Editing a minibinder against a MarR family protein from Bacillota

Target sequence: MATKDQREDLDRLYRELNARADKLYKFVLLYSDYIHAQRDYGTGQKIGMIDVHTLTYIEENPGTTITELAKDWNKTKGAISQTVKRLVESGLVTRKMKENNSKTVLLYATEEGTRLSIAHKMYDLADIAQTTEELMMKCTPEEIDTFYKVIDVYIGLLKQDEK

Starting minibinder: MLSQEEQLRELIKIAIKLLKIQLGLDDDDDEFDEEEFKGYDFSKNPAARYAYIIARFIVRYYEMKGDLNEVYEEALRVLRFFERYFQ

A model of the two together, with the target as the first chain:
């Protein structure tokens, strides 16, 4: 029968070993909240991250289709169609029928959509830079580089692991 | 795949190129030439503020590594030019 001291030591060890898993879980929850927040990229209009990244893809790939977007983003056509509908209603994307094929709809960024896409790219680059600078207040550049390397490996494991 | 150093090299070039596009300047040259940016008041320009933040990060990154390379030197020139508009 384990003594009280032995049980308390085991409980402490369990909590210490499990602390990394708890930190990862908390990080994922907090980061999810961060990426789902509506943002103003300096245009006076708030937009969600999924919508603005879809807009940027369209701006960089003029004439893309809902089918191509769904394939490249590994999402349903329905989910992409709802995102595109929001972007069109906001004046950021326009639809154009393909010549000689009334069933194919081509997507283009408007002038306002292009301005927002450029602002988003600059904001994201600066946000990454500022976040890394804040991390460097307590971490070395080598520690931060290693963190991202480990994240890349972990992403690969999660994509491959169906067991 | 771009190395970390190659990514930082491209980061400052992209930031300057995007700023030139926003200002309607000729973006054929990706080198920073402060003469092209004289006469503007950047204090309320978000793209210029973002370029300043990016340059500041790159400068600090290489100073902490002790590697004052060509990417550091270019970022430092960008930082010195824009810092008078931001704090």
């Amino acid at each position: 029968m384990a003594t009280k001291d032995q049980r308390e030591d085991l409980d402490r060890l369990y909590r210490e070993l499990n602390a990394r898993a708890d930190k990862l879980y908390k990080f994922v929850l907090l980061y999810s909240d961060y990426i789902h927040a509506q943002r103003d990229y300096g245009t006076g209009q708030k937009i969600g991250m999924i919508d603005v990244h879809t807009l940027t893809y369209i701006e960089e790939n003029p004439g893309t289709t809902i089918t191509e977007l769904a394939k490249d983003w590994n999402k349903t056509k329905g989910a992409i169609s709802q995102t595109v509908k929001r972007l069109v209603e906001s004046g950021l994307v326009t639809r154009k029928m393909k010549e000689n094929n009334s069933k194919t709809v081509l997507l283009y960024a408007t002038e306002e959509g292009t301005r927002l896409s450029i602002a988003h790219k600059m904001y994201d680059l600066a946000d990454i830079a500022q976040t890394t600078e804040e991390l460097m207040m307590k971490c070395t550049p080598e520690e931060i580089d290693t963190f991202y390397k480990v994240i890349d490996v972990y992403i690969g494991l999660l994509k491959q692991d169906e067991k | 795949m771009l190395s970390q150093e190659e990514q930082l090299r491209e980061l400052i070039k992209i930031a300057i190129k995007l700023l030139k596009i926003q200002l309607g300047l000729d973006d054929d040259d990706d080198e920073f030439d402060e003469e092209e940016f004289k006469g503007y008041d950047f204090s309320k320009n978000p793209a210029a503020r973002y370029a300043y933040i990016i340059a500041r990060f790159i400068v600090r990154y290489y100073e902490m590594k002790g590697d004052l390379n060509e990417v550091y030197e270019e970022a430092l020139r960008v930082l010195r030019f824009f810092e008078r508009y931001f704090q």

All the structures and binding effects described here were computed, and none was measured.

Round 1. The edits were Q7→E/A47→K. Binder Q7 had no steady contact with the target, and A47 only grazed target M122. The pair was predicted to be harmless, with binding about unchanged, so the starting design remained the running best. E7 stayed clear of the target while K47 lay against M122. A backbone hydrogen bond appeared between binder F57 and target E133, and binder R60 lost target M136, so gains and losses may have cancelled.

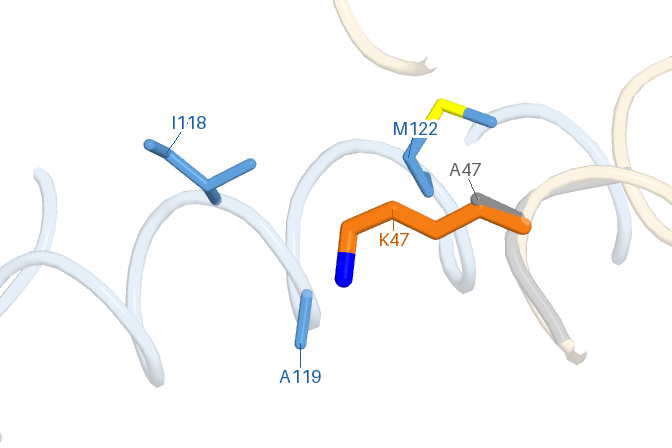
A47→K beside target I118, A119 and M122, with the old side chain gray, the new one orange and target residues blue. Each close-up shows one of several predicted models, with close polar atoms joined by dashes; the text goes by what most predictions agree on, which may be fewer bonds.

Round 2. In Q4→S/Y50→L, the binder's glutamine had brushed target D145, and its tyrosine had rested on target M122, Y123 and A126. The variant was predicted to bind more weakly and was dropped. It could not be placed reliably on the target. Leucine may have covered that patch less well than an aromatic ring, though the edit at position 4 could also have contributed.

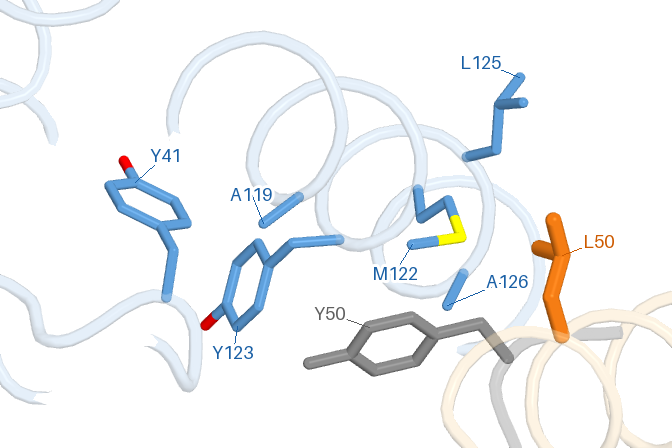
Y50→L with the target residues around it, including M122, Y123 and A126.

Round 3. L11→M/R56→M changed a binder leucine that touched target L125 and an arginine that formed a salt bridge with target E133. A much weaker binder was expected, and the starting design stayed. The modelled complex was too uncertain to read contacts from. Methionine has no charge to pair with E133, which is a plausible cause, but its flexibility could also have been a drawback at position 11.

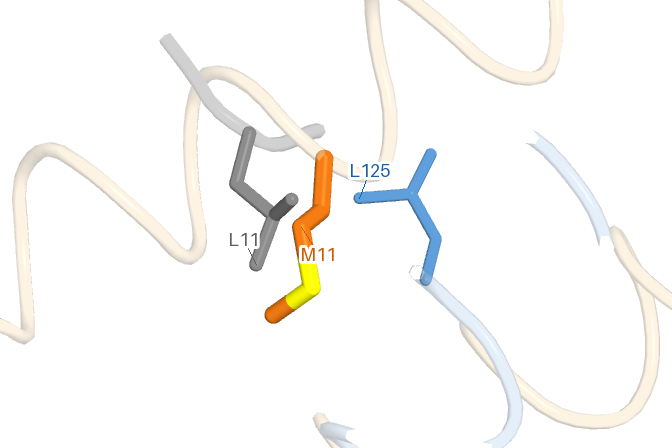
L11→M next to target L125.

Round 4. R9→K/A47→N involved binder R9, which had no lasting target contact, and A47, at the fringe of target M122. Predicted binding was essentially the same, and neither edit was kept. K9 remained out of contact, and N47 met M122 as lightly as alanine had. Together with round 1, this suggested that position 47 tolerated longer, polar side chains.

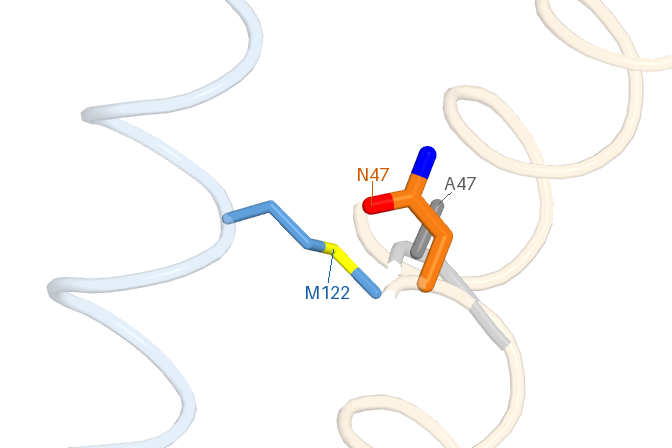
A47→N near target M122.

Round 5. Binder M64 lay against target M136 and P141, while V71, in the third helix, was away from the interface. With M64→Q/V71→I, the design was predicted to bind more weakly than the running best and was set aside. No dependable binding mode emerged. A polar amide was probably a poorer partner for methionine and proline, although V71→I might have disturbed the binder's own packing.

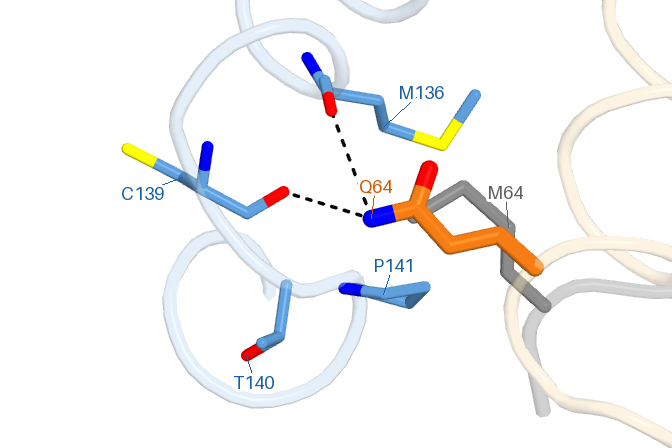
M64→Q facing target M136, C139, T140 and P141.

Round 6. Next came L18→Y/R49→K. Binder L18, in the first helix, touched target M122, and R49 made no steady target contact. This design was predicted to bind much more tightly and became the running best. Y18 kept M122 and also reached target I118, while K49 stayed out of contact. The larger ring plausibly covered more of this hydrophobic patch, though the edits were not tested separately. The predicted gain came despite lost contacts between binder R60 and target M136 and between binder K65 and target P141, and a lost hydrogen bond from binder Y61 to target D145.

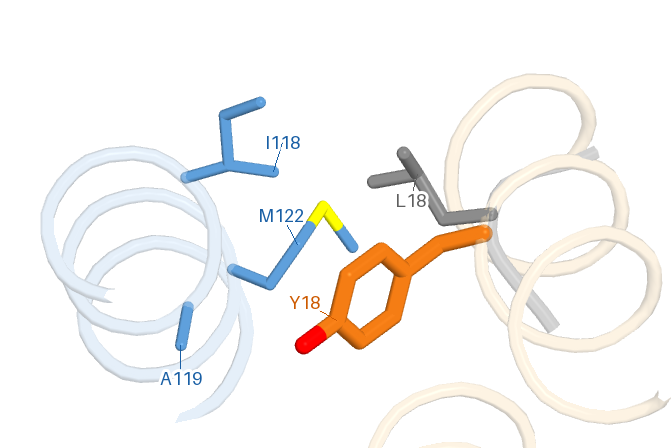
L18→Y beside target I118, A119 and M122, with the old binder laid onto the new pose.

Round 7. I53→L/Y61→D altered the binder's second helix, where I53 sat against target A126 and Q130, and Y61 against target M136. The combination was predicted to be very harmful and was discarded. Its position on the target was uncertain. Aspartate likely suited M136 poorly, being short and charged, and target E142 and D145 could have repelled it. Leucine's different branching may have added to the cost.

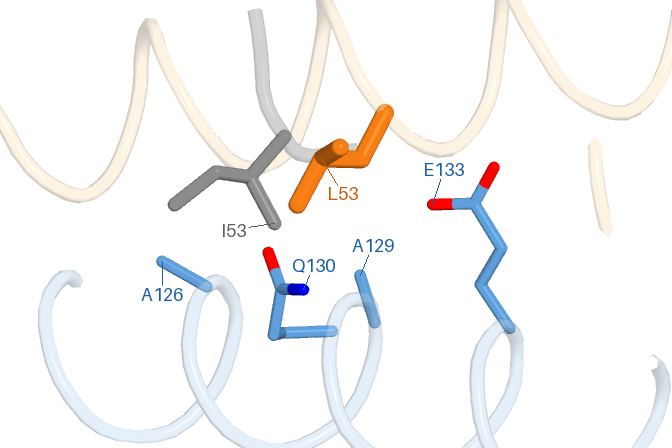
I53→L with target A126, A129, Q130 and E133.

Round 8. Before Y18→F/P46→A, binder Y18 covered target I118 and M122, and P46 rested on G42 in a target loop. The result was expected to be a weaker binder, so the round 6 design stayed. F18 kept the tyrosine's contacts and added target A119, whereas A46 only skimmed G42. Looser contact with the loop, or the loss of proline's rigidity, might explain this. The contacts showed no particular job for the missing hydroxyl.

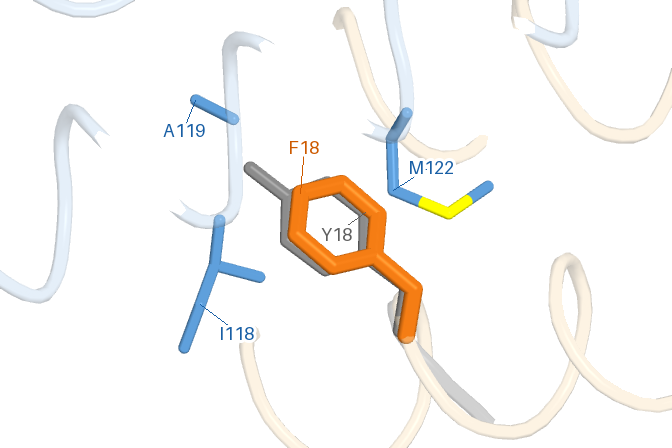
Y18→F against target I118, A119 and M122.

Round 9. F57→L/R60→G replaced a binder phenylalanine spanning target A129, T132, E133 and M136, along with an arginine salt-bridged to E133. The variant was predicted to bind far more weakly and was not kept. No trustworthy complex was obtained. Leucine offered less surface, and glycine both removed the charge and tends to destabilize helices, so either edit could have been responsible.

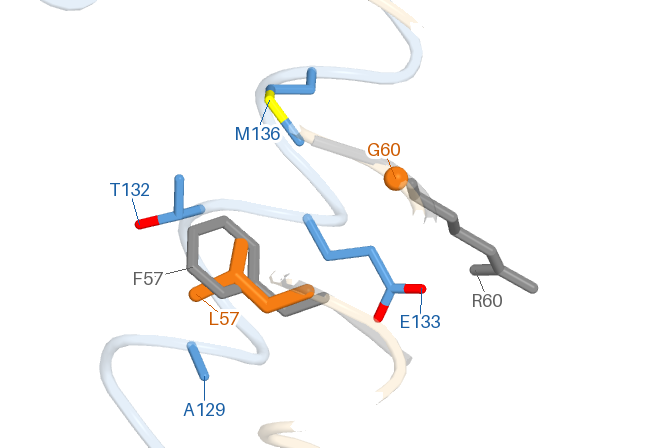
F57→L/R60→G opposite target A129, T132, E133 and M136.

Round 10. L11→Y/Y50→I was made where binder L11 met target L125 and Y50 met target M122, Y123 and A126. These edits were predicted to be harmful, leaving the running best unchanged. Both new side chains touched the same target residues as before. Binder I54 lost target A126, while binder Y61 regained its hydrogen bond to target D145 and binder K65 its contact with target P141. The binder may have shifted into a poorer fit, but the contacts gave no clear explanation.

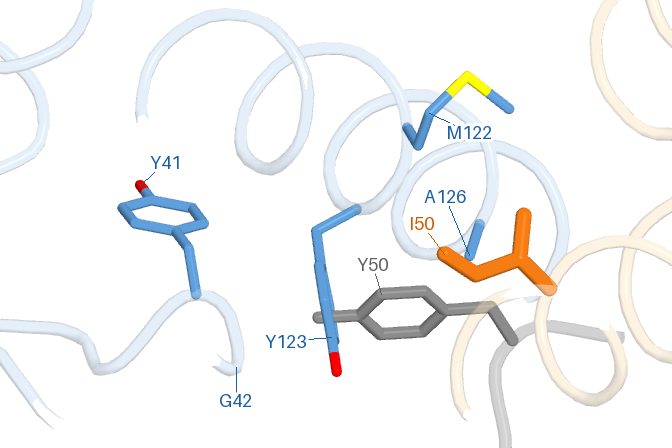
Y50→I among target Y41, G42, M122, Y123 and A126.

Round 11. Q4→K/L25→I changed one binder residue in the first helix and one in a loop, neither in steady contact with the target. The design was expected to be a stronger binder and took over as the running best, with the round 6 edits retained. K4 and I25 did not settle against the target either, but binder K65 gained a salt bridge to target E142. The effect was presumably indirect, perhaps through added positive charge near an acidic stretch of the target or a small adjustment of the binder's fold.

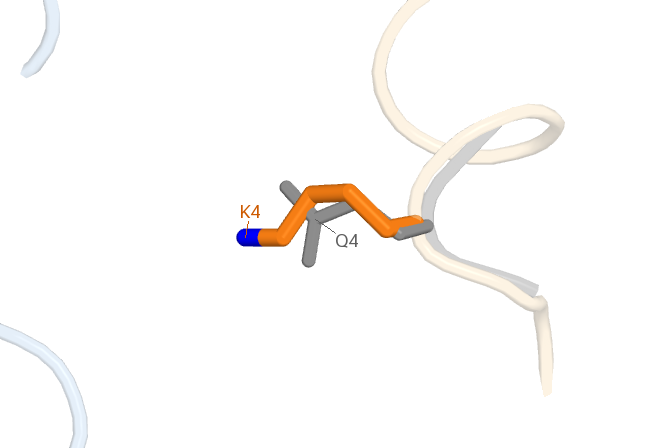
Q4→K, with no target residue close enough to be drawn.

Round 12. Y50→N/M64→Q took out the binder tyrosine lying across target M122, Y123 and A126 and the methionine next to target M136 and P141. This variant was predicted to bind more weakly and was dropped. N50 held only A126, and Q64 only M136. Both amides apparently gave up hydrophobic contact, which fitted the earlier result with Q64, though their shares of the loss could not be separated.

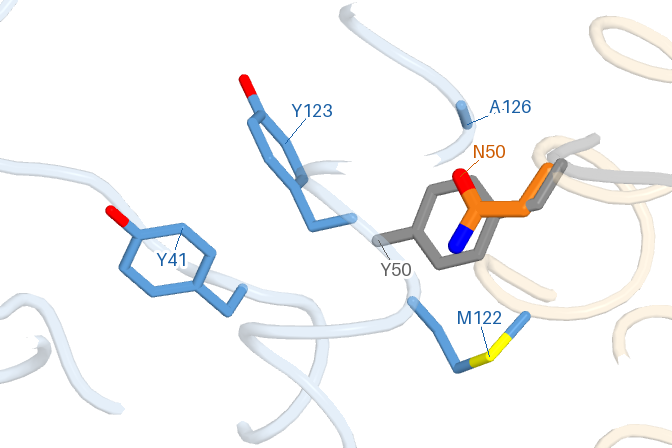
Y50→N near target Y41, M122, Y123 and A126.

Round 13. For R60→S/Y61→M, the starting point was binder R60 in its salt bridge with target E133 and Y61 against target M136 and P141. A weaker binder was expected, and the round 11 design stayed. S60 still touched E133 but offered a hydrogen bond in place of the charge pair. M61 kept M136 without reaching P141, and binder K65 lost its bridge to target E142. Reduced charge pairing and coverage probably both mattered.

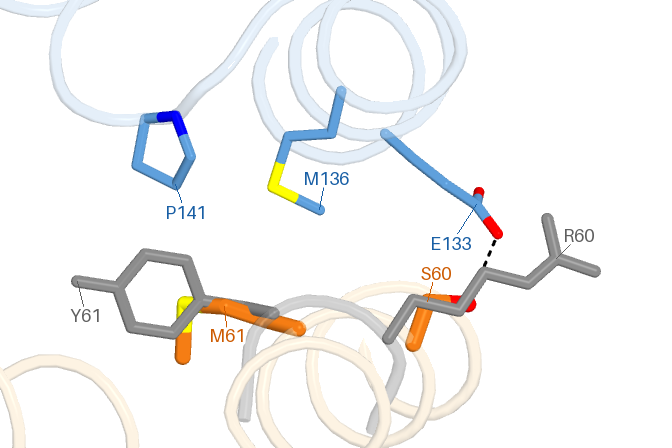
R60→S/Y61→M with target E133, M136 and P141.

Round 14. Y18→F/Y50→W exchanged the binder tyrosines on either side of target M122, with Y18 also touching target I118 and Y50 also touching target Y123 and A126. The pair was predicted to be harmful and was not carried forward. Yet the old contacts survived, F18 added target A119, and W50 spread to target Y41, G42 and A119. The contacts therefore did not explain the outcome. Tryptophan may have crowded the site, or the Y18 hydroxyl, also absent in round 8, may have mattered.

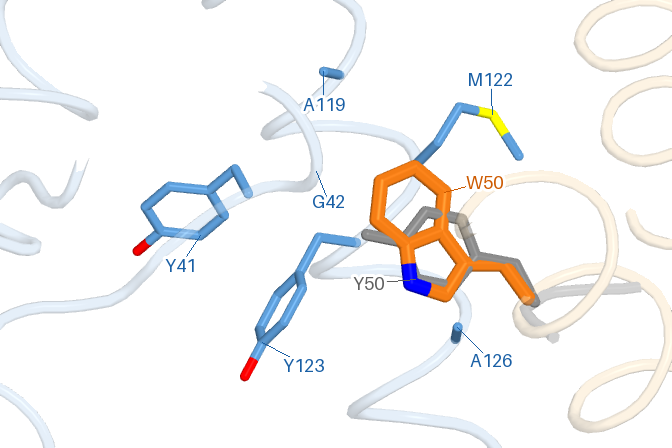
Y50→W amid target Y41, G42, A119, M122, Y123 and A126.

Round 15. P46→S/F57→L involved binder P46, now only lightly touching target G42, and F57, spread over target A129, T132, E133 and M136. The design was predicted to bind much more weakly and was discarded. Its binding mode was unresolved. F57→L had also featured in the large predicted loss of round 9, making the missing ring the likelier cause, although it was never tested alone.

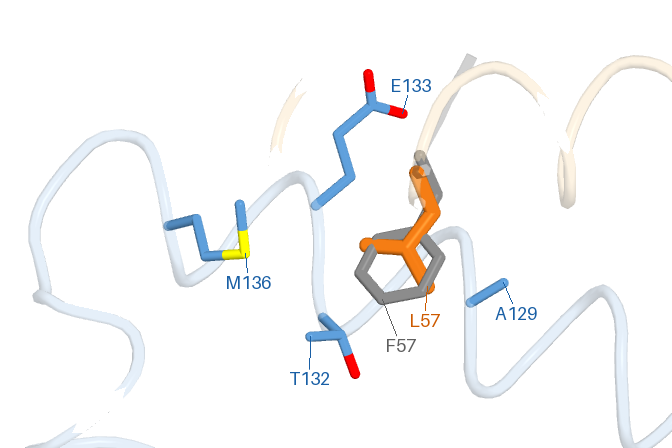
F57→L facing target A129, T132, E133 and M136.

Round 16. Binder I54 sat on target L125 and A126, and R56 paired with target E133. I54→E/R56→I was predicted to be very harmful, so the running best held. The variant could not be positioned with confidence. Glutamate would have pressed a charge against a nonpolar surface, while isoleucine, like methionine in round 3, could not make the salt bridge.

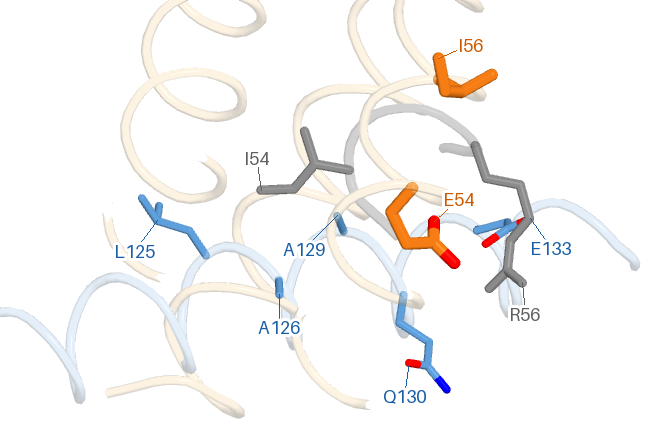
I54→E/R56→I near target L125, A126 and E133, with the variant laid onto the earlier design's pose.

Round 17. F57→Y/Y61→I edited neighbouring binder rings, F57 on target A129, T132, E133 and M136, and Y61 on target M136 and P141. The outcome was expected to be a far weaker binder, and neither edit was kept. The predicted arrangement was unreliable. There may have been no room for a hydroxyl at position 57, and isoleucine at 61 had less reach than tyrosine and is less favorable in a helix.

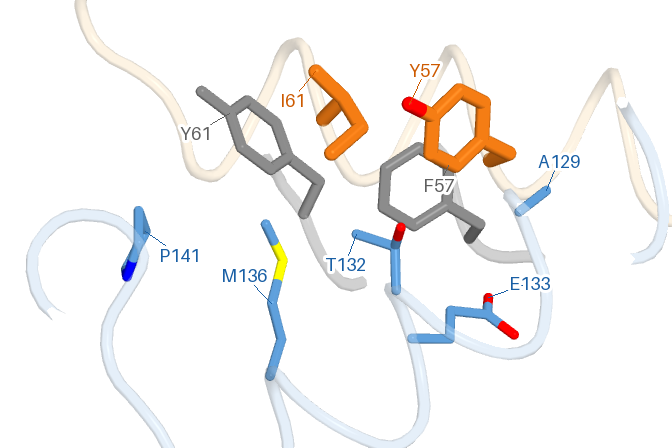
F57→Y/Y61→I with target A129, T132, E133, M136 and P141.

Round 18. R60→E/M64→F changed the binder arginine paired with target E133 and the methionine contacting target M136 and P141. This design was predicted to bind far more weakly and was set aside. No convincing complex was modelled. Glutamate would be expected to repel E133, and a rigid phenyl ring may have fitted less easily than flexible methionine.

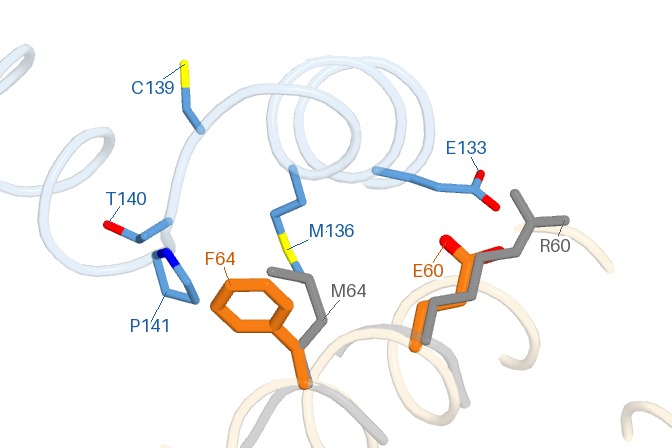
R60→E/M64→F beside target E133, M136, C139, T140 and P141.

The overall best was the round 11 design, carrying Q4→K/L18→Y/L25→I/R49→K. It was predicted to bind much more tightly than the starting design, and its interface was modelled with confidence.

Final minibinder: MLSKEEQLRELIKIAIKYLKIQLGIDDDDDEFDEEEFKGYDFSKNPAAKYAYIIARFIVRYYEMKGDLNEVYEEALRVLRFFERYFQ

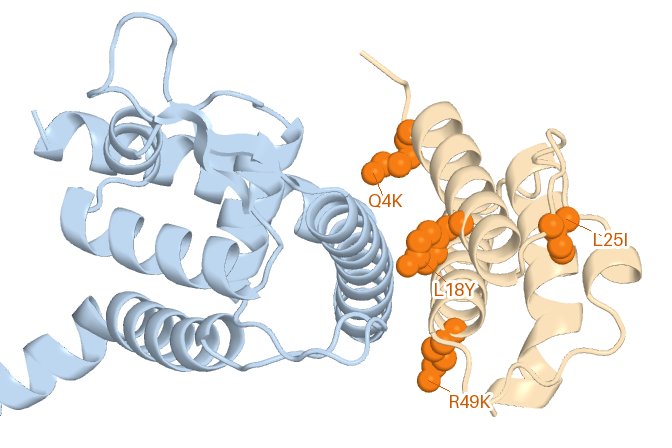
The whole final complex, with the target pale blue, the binder pale orange and the side chains that differ from the start as orange spheres.

The predictions favored a binder that laid hydrophobic side chains along the target helix from I118 to M136, though paired edits leave each position's contribution an inference. From the binder's first helix, Y18 covered target I118 and M122, I14 touched M122, and L11 met L125. From the second, Y50 lay across target M122, Y123 and A126, with I53 and I54 around A126. Binder F57 spanned the target from A129 to M136, and Y61 and M64 covered M136 and P141. Positive side chains completed the preferred interface, with binder R56 and R60 pairing with target E133, and K65 with E142.

The predictions argued against removing or reversing the charges facing E133, and against polar or acidic replacements at binder positions 50, 54 and 64 or aspartate at 61. They favored keeping tyrosine at 18, 50 and 61 and especially phenylalanine at 57, where every variant was expected to bind far more weakly. Even a similar ring, or a larger one touching more of the target, did not ensure tighter predicted binding.